The starting design is a 126-residue nanobody that sets all three of its binding loops, the CDRs, against a polymerase nucleotidyl transferase domain-containing protein from the Terrabacteria group. Every structure and binding outcome here is computed, and none has been measured.

Target: MIKGSIMKLKQLLFKKRKEILRIAAKHGAYNIRIFGSVARGEDNENSDIDFLIDYDLSKTSSWFPMGLIVELETLLKHKVDIATDDSLHEFIRDKILEEAIKL

Starting design: QVQLVESGGALVQPGGSLRLSCAASGFTDTIVIMRWYRQAPGKEREWVAAIRIRNGRTTYEDSVKGRFTISRDDARNTVYLQMNSLKPEDTAVYYCAATTPRYKYSGGRILFQEHWGQGTQVTVSS

Structure prediction before any mutation:
């Protein structure tokens, strides 16, 4: 538990990029972006990881996105939230899209 | 209270057509996906068609592709299922389902919630 050795979550996500994209594709998700505190570099060890995604309707079920969340939390050991372009509130949409970083 | 009301189910002959409607009311959150499902007696409920409300894009289960068309009326918060070339195996209760985000105030987390109608009976028999 040495503070100086803790990797910022953005760096962790890019390190695990291939596996994140593979898990996302399995669940019908693509165009995986990050937003929120992680994207802004304001994260700490307890921060949620916020993903903004697109999705393929033919590959989603009524369990979407919970299955994706569970697998990503297992991989990343952090709480994961999922948002889509069409589920963002209008008044926060532009801010989130502006700060989002493509993974 | 949110409500989905299906209508248009009927008895028709093979080769006939029906148009189902699903009217949504009471929703304060944006509906992001509308789907049609069906359930025949003694079978599992199966997905039939879906539409993304924001961009109008549609998808279909293979057995109905080319025969069924899902569409929407933006002004009425209503979706339709146009069913053509009906077959006896299309006999089922047809359900409308709506997907809404449920926001958590902090953190920006979005959980999806499904809402279901009570169904409308479609019977295709000679």
């Amino acid at each position: 538990m040495i503070k100086g050795s803790i990797m910022k979550l953005k760096q962790l996500l890019f390190k695990k990029r291939k596996e994140i994209l593979r898990i996302a594709a399995k669940h019908g998700a693509y165009n995986i972006r990050i937003f929120g505190s992680v994207a802004r570099g304001e994260d700490n060890e307890n921060s949620d990881i916020d993903f903004l995604i697109d999705y393929d309707l033919s590959k989603t079920s009524s369990w979407f996105p919970m299955g994706l969340i569970v697998e990503l939390e297992t991989l990343l050991k952090h709480k994961v939230d999922i948002a889509t372009d069409d589920s963002l509130h209008e008044f926060i949409r532009d801010k989130i899209l502006e700060e989002a970083i493509k993974l | 209270q949110v409500q989905l009301v299906e209508s248009g189910g009927a008895l028709v002959q093979p080769g006939g057509s029906l148009r189902l409607s699903c009217a949504a009311s009471g929703f304060t959150d944006t509906i992001v996906i509308m789907r049609w499902y069906r359930q025949a007696p003694g079978k599992e409920r199966e997905w039939v068609a879906a539409i993304r409300i924001r961009n109008g894009r549609t998808t279909y289960e293979d057995s109905v592709k080319g025969r069924f068309t899902i569409s929407r009326d933006d002004a009425r918060n209503t979706v339709y299922l146009q069913m053509n070339s009906l077959k006896p195996e299309d006999t089922a209760v047809y359900y409308c389902a709506a997907t809404t985000p449920r926001y958590k105030y902090s953190g920006g987390r979005i959980l999806f919630q499904e809402h279901w109608g009570q169904g409308t009976q479609v019977t295709v028999s000679s």

Residues are numbered sequentially along each chain, not by an antibody scheme. The binder's CDR1 and CDR2 gather around target Tyr55, Leu57, Thr60 and Asp86. CDR3 lies across target Phe64, Pro65 and part of the stretch from Ala83 to His89. Each step makes one change to the best design so far.

## Step 1: Position 114

In CDR3, glutamate 114 only grazes target Ser62. Is binding tighter or looser after changing glutamate 114 to phenylalanine?

Result: Neither, really, in the prediction, so the starting design stays. The ring rests on target Trp63 and Met66, and the binder shifts and gains hydrogen bonds elsewhere. These contacts don't explain the lack of benefit.

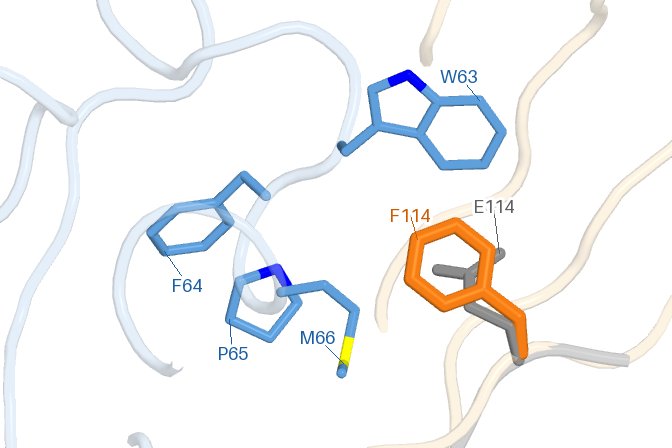
Glutamate 114 (gray, overlaid on the new pose) to phenylalanine (orange), with target Trp63, Phe64, Pro65 and Met66 (blue). Dashes in these pictures mark polar contacts in a single prediction; the discussion ignores those that don't recur across predictions.

## Step 2: Position 112

The binder's Phe112 sits against target Phe64, Pro65, Thr84 and Ser87. Does changing phenylalanine 112 to tryptophan make a poorer binder or a stronger one?

Result: A far stronger one, as modelled, and the change is kept. Tryptophan contacts target Pro65, Met66, Thr84 and Ser87 and hydrogen-bonds to the backbone of Ile82. Its ring NH, which phenylalanine lacks, probably helps anchor the larger ring.

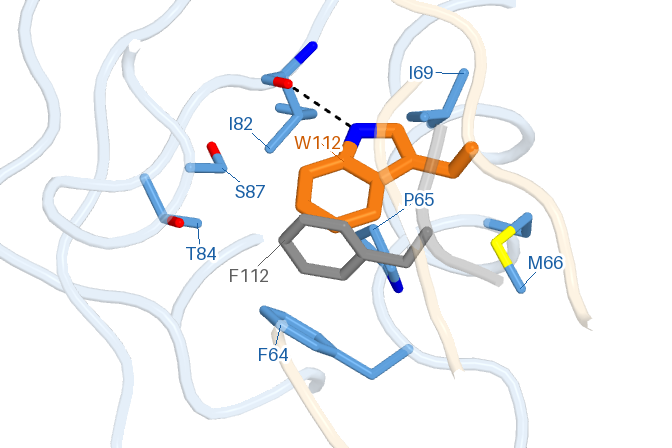
Phenylalanine 112 to tryptophan, with target Pro65, Met66, Ile82 and Thr84.

## Step 3: Position 114

With Trp112 in place, the binder's Glu114 just brushes target Met66. Briefly, what does glutamate 114 to phenylalanine do for binding here?

Result: It has no clear predicted effect and is set aside. The ring again meets target Trp63 and Met66, with no apparent net gain.

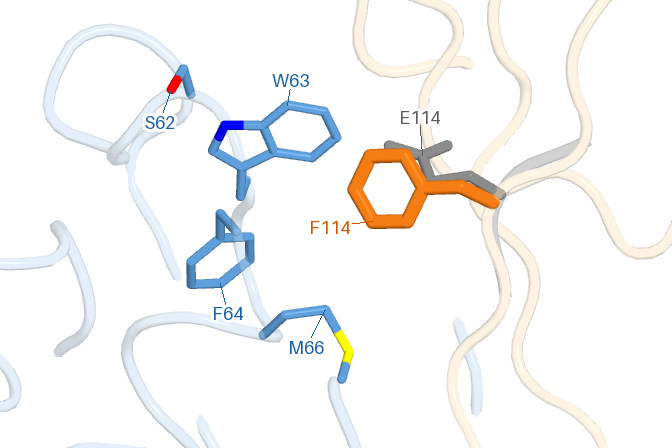
Glutamate 114 to phenylalanine, with target Ser62, Trp63, Phe64 and Met66.

## Step 4: Position 52

Arg52 in CDR2 lies against target Tyr55, hydrogen-bonds to its backbone and side chain, and forms a salt bridge with target Asp86. Which way does affinity move with arginine 52 to phenylalanine?

Result: Sharply downward in the prediction, so arginine stays. The variant cannot be placed reliably on the target. A likely cause is that phenylalanine supplies neither the charge nor the hydrogen bonds.

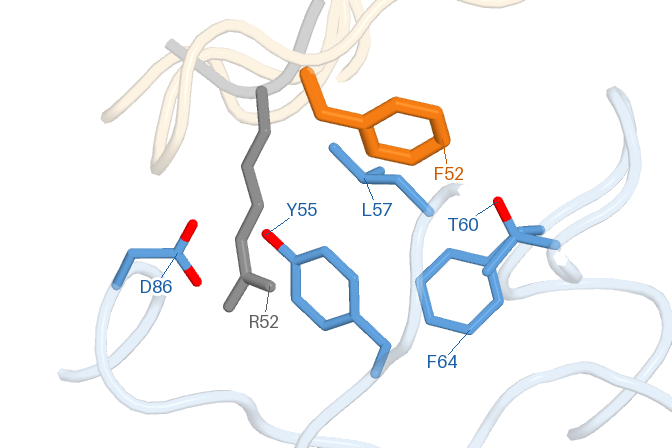
Arginine 52 to phenylalanine, with target Tyr55, Leu57 and Asp86.

## Step 5: Position 32

Val32 in CDR1 makes only glancing contact with target Tyr55, Asp86 and Ser87. Tighter or looser binding after valine 32 to glutamine?

Result: Neither, as computed, and valine remains. Glutamine hydrogen-bonds to target Tyr55 and Thr84 and leans on Asp86, while binder Trp112 loses touch with target Ser87. The new bonds may only repay the cost of taking polar groups out of water.

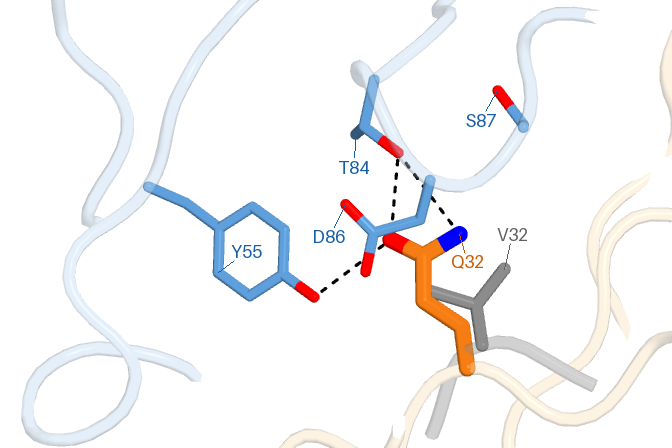
Valine 32 to glutamine, with target Tyr55, Thr84, Asp86 and Ser87.

## Step 6: Position 52

The binder's Arg52 links target Tyr55 and Asp86. Would you expect poorer or stronger binding from arginine 52 to serine?

Result: Predicted binding is far poorer, and the change is dropped. Serine keeps a hydrogen bond to target Tyr55 but loses the backbone bond, the packing and the salt bridge. Being polar is apparently not enough here.

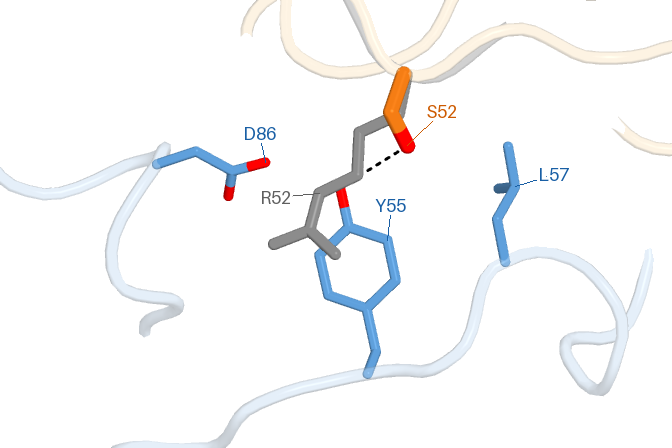
Arginine 52 to serine, with target Tyr55, Leu57 and Asp86.

## Step 7: Position 112

The binder's Trp112 touches target Pro65, Met66, Thr84 and Ser87 and bonds to the Ile82 backbone. In short, how does tryptophan 112 to methionine affect binding?

Result: It greatly impairs modelled binding, so tryptophan stays. Methionine retains only target Pro65, and binder Arg109 stops packing against target Asp81. A flexible chain probably cannot replace a broad ring that also donates a hydrogen bond.

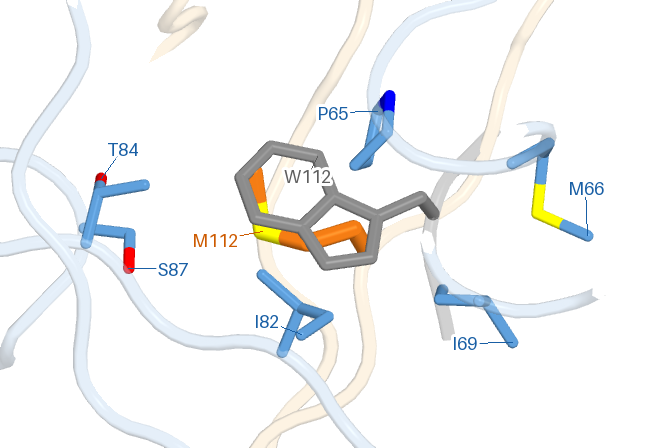
Tryptophan 112 to methionine, with target Pro65, Met66, Ile82 and Thr84.

## Step 8: Position 101

Pro101 in CDR3 rests on target Ser87. In which direction does proline 101 to threonine move affinity?

Result: Upward, by prediction, making this the best design so far. Threonine itself hardly reaches target Ser87. Elsewhere, binder Arg35 trades a hydrogen bond to the target's Phe64 backbone for bonds to Thr60 and the Ser61 backbone, binder Arg52 gains contact with target Leu57, and some other contacts lapse. Removing the rigid proline may let the interface settle differently.

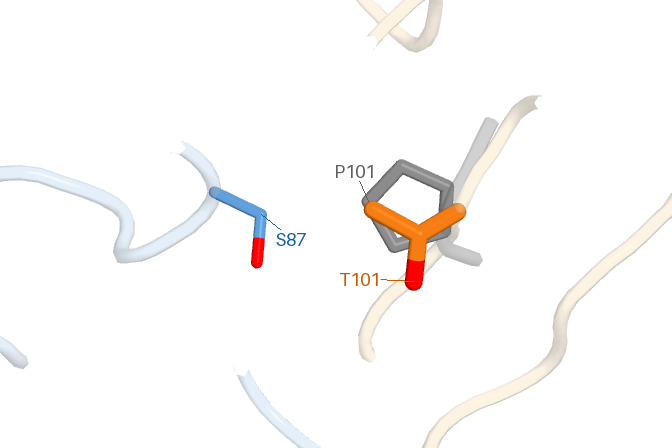
Proline 101 to threonine, with target Ser87.

## Step 9: Position 33

Ile33 in CDR1 nestles against target Tyr55 and Leu57. Does binding tighten or loosen with isoleucine 33 to asparagine?

Result: It is predicted to loosen greatly, and isoleucine is retained. Asparagine hydrogen-bonds to target Tyr55 and still touches Leu57, but binder Arg52 loses its bond to the Tyr55 side chain, and binder Thr59 leaves target Leu57 and Ser58. This greasy patch seems to prefer a nonpolar partner.

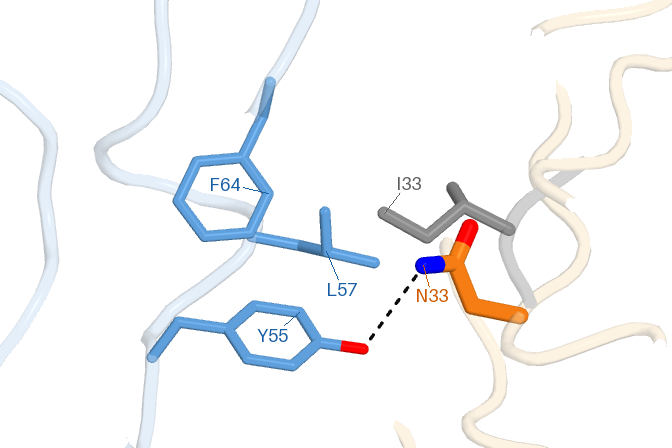
Isoleucine 33 to asparagine, with target Tyr55, Leu57 and Phe64.

## Step 10: Position 52

The binder's Arg52 now touches target Leu57 as well as holding Tyr55 and Asp86. Does arginine 52 to tryptophan give weaker or stronger binding than the best design so far?

Result: Far weaker, as computed, so arginine stays. Tryptophan covers target Tyr55 and Leu57 but makes none of the polar links, and binder Arg35 loses its bonds to target Thr60 and Ser61. Together with phenylalanine and serine, this suggests the site needs reach, charge and hydrogen bonding at once.

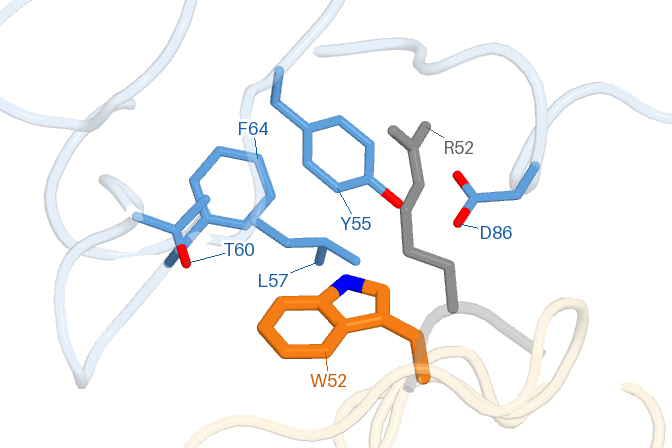
Arginine 52 to tryptophan, with target Tyr55, Leu57 and Asp86.

## Step 11: Position 114

In the binder carrying Trp112 and Thr101, Glu114 lies against target Ser62. Briefly, what does glutamate 114 to phenylalanine do?

Result: It improves predicted binding and is carried forward. The ring meets target Phe64 as well as Trp63 and Met66, a nonpolar cluster suited to an aromatic side chain. Only Thr101 distinguishes this variant from that of step 3, so it may position the binder for the ring to fit more fully. A change's value can depend on the rest of the design.

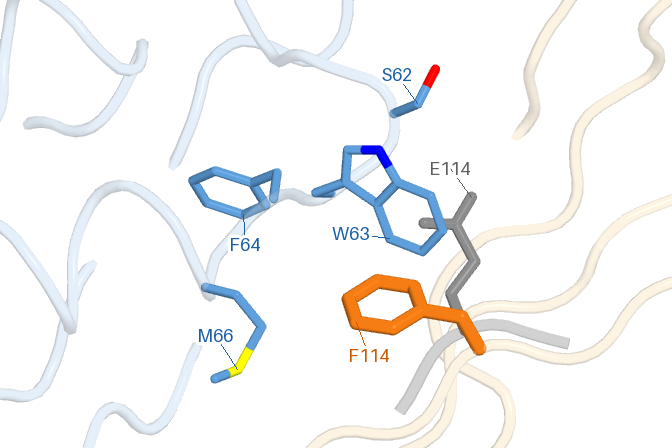
Glutamate 114 to phenylalanine, with target Ser62, Trp63, Phe64 and Met66.

## Step 12: Position 103

Tyr103 in CDR3 leans on target Ile92. Where does affinity go with tyrosine 103 to threonine?

Result: Predicted affinity stays about where it is, and tyrosine remains. Threonine still touches target Ile92 and adds a hydrogen bond to the Ser87 backbone, so the large ring appears dispensable.

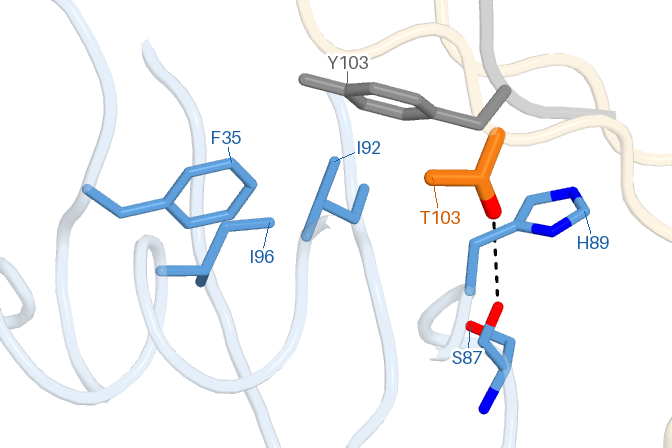
Tyrosine 103 to threonine, with target Ser87, His89 and Ile92.

## Step 13: Position 109

Arg109 in CDR3 forms salt bridges with target Asp48 and Asp81, while lying against the like-charged Lys79. Tighter or looser after arginine 109 to serine?

Result: Looser, in the prediction, so the change is dropped. Serine only skims target Lys79 and Asp81, and binder Arg52 loses a salt bridge to target Asp54. Arginine's attraction to the aspartates probably outweighs its repulsion from the lysine.

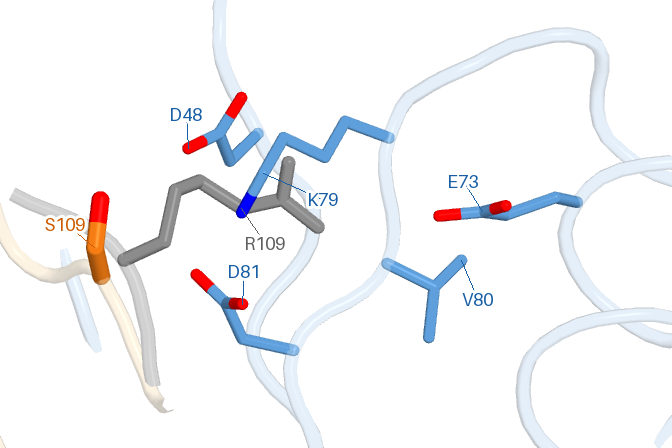
Arginine 109 to serine, with target Asp48, Lys79 and Asp81.

## Step 14: Position 112

The binder's Trp112 now sits on target Pro65 and Thr84, still bonded to the Ile82 backbone. Would you expect tryptophan 112 to phenylalanine to weaken binding or strengthen it?

Result: Modelled binding is much weaker, and tryptophan stays. Phenylalanine touches target Pro65 and Ile82 but, like methionine, makes no backbone hydrogen bond. This supports a role for that bond, although ring size may also matter.

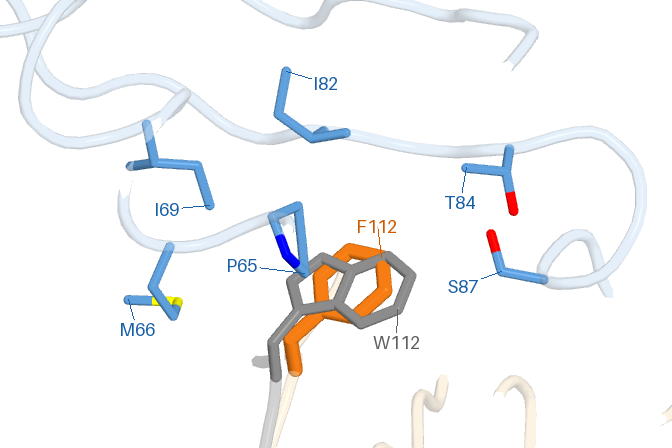
Tryptophan 112 to phenylalanine, with target Pro65, Ile82 and Thr84.

## Step 15: Position 33

The binder's Ile33 contacts target Tyr55 and Leu57. In brief, what does isoleucine 33 to phenylalanine do to binding?

Result: It impairs predicted binding and is not kept. The ring holds both partners and adds target Phe64, so the contacts alone don't explain the loss. Isoleucine's compact shape may simply fit better.

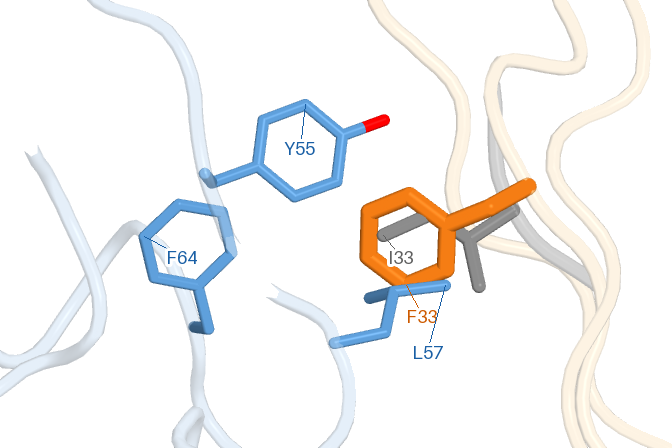
Isoleucine 33 to phenylalanine, with target Tyr55, Leu57 and Phe64.

## Step 16: Position 110

Ile110 in CDR3 lies along the target strand from Asp81 to Ala83, with its backbone hydrogen-bonded to Asp81. Which way does isoleucine 110 to glycine move affinity?

Result: Downward, as computed, so isoleucine remains. Glycine scarcely contacts target Asp81, and neighbouring binder Arg109 loses its salt bridges. Isoleucine probably both covers the strand and steadies this part of the loop.

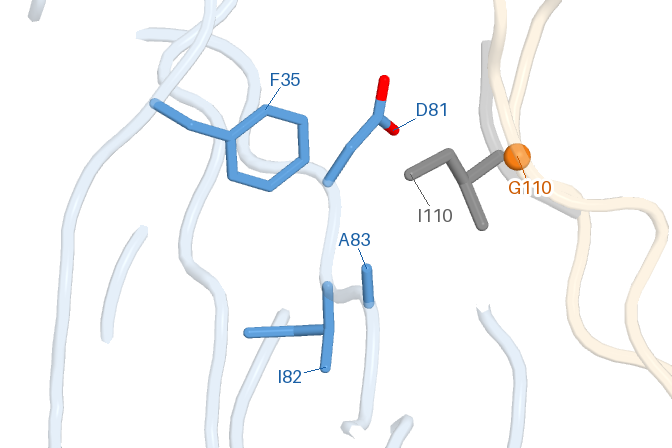
Isoleucine 110 to glycine, with target Asp81, Ile82 and Ala83.

## Step 17: Position 35

Arg35 in CDR1 hydrogen-bonds to target Thr60 and the backbone of Ser61. Is binding tighter or looser after arginine 35 to glutamine?

Result: Much looser, by prediction, and arginine stays. Glutamine merely brushes target Ser62, and binder Phe114 loses contact with target Phe64. The shorter side chain seems unable to hold this target loop.

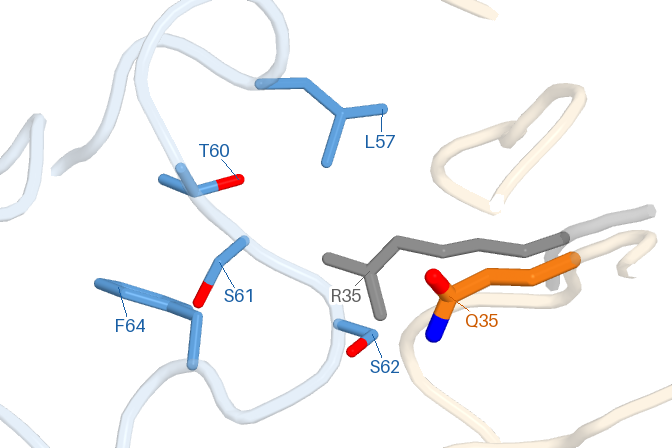
Arginine 35 to glutamine, with target Thr60, Ser61, Ser62 and Phe64.

## Step 18: Position 35

The binder's Arg35 again starts out bonded to target Thr60 and Ser61. Does arginine 35 to serine make a poorer or a stronger binder than the best design so far?

Result: A poorer one, as modelled, and the change is dropped. Serine has no lasting contact with the target, again suggesting that reach matters. Several other contacts lapse, but binder Arg54 gains a salt bridge to target Asp85, which may be why the loss is milder than with glutamine.

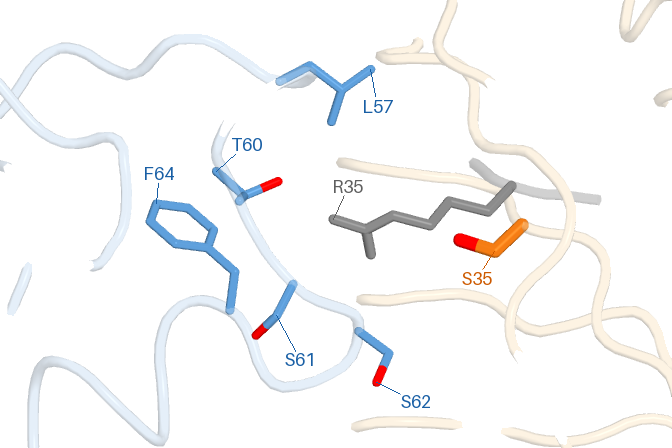
Arginine 35 to serine, with target Thr60, Ser61, Ser62 and Phe64.

## What this target wants

The best design overall combines phenylalanine 112 to tryptophan, proline 101 to threonine and glutamate 114 to phenylalanine. It is predicted to bind far better than the start, with a confidently modelled interface.

Final design: QVQLVESGGALVQPGGSLRLSCAASGFTDTIVIMRWYRQAPGKEREWVAAIRIRNGRTTYEDSVKGRFTISRDDARNTVYLQMNSLKPEDTAVYYCAATTTRYKYSGGRILWQFHWGQGTQVTVSS

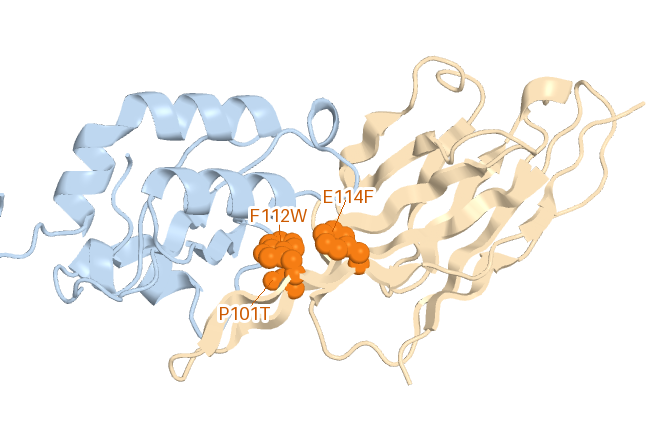
The final complex, with the target pale blue, the binder pale orange and the side chains that differ from the start as orange spheres.

The predictions favor a binder anchored by Trp112, Arg52 and Arg35. Tryptophan offers a broad ring to target Pro65 and Thr84 and a hydrogen bond to the Ile82 backbone. Arg52 ties together target Asp54, Tyr55 and Asp86, while Arg35 reaches the target loop at Thr60 and Ser61.

Around these anchors, they favor branched nonpolar side chains at binder positions 33 and 110, and a long, positive one at 109 facing target Asp48 and Asp81. Threonine is preferred to proline at 101, and with it in place, phenylalanine at 114 pays off against target Trp63, Phe64 and Met66. Binder positions 32 and 103 each tolerate the one polar replacement tried.

The predictions argue against replacing the three arginines discussed here with neutral residues, shrinking Trp112, stripping the side chain from Ile110, or making position 33 polar or bulky. Extra contacts alone do not promise better predicted binding, so each change needs judging in the design that will carry it.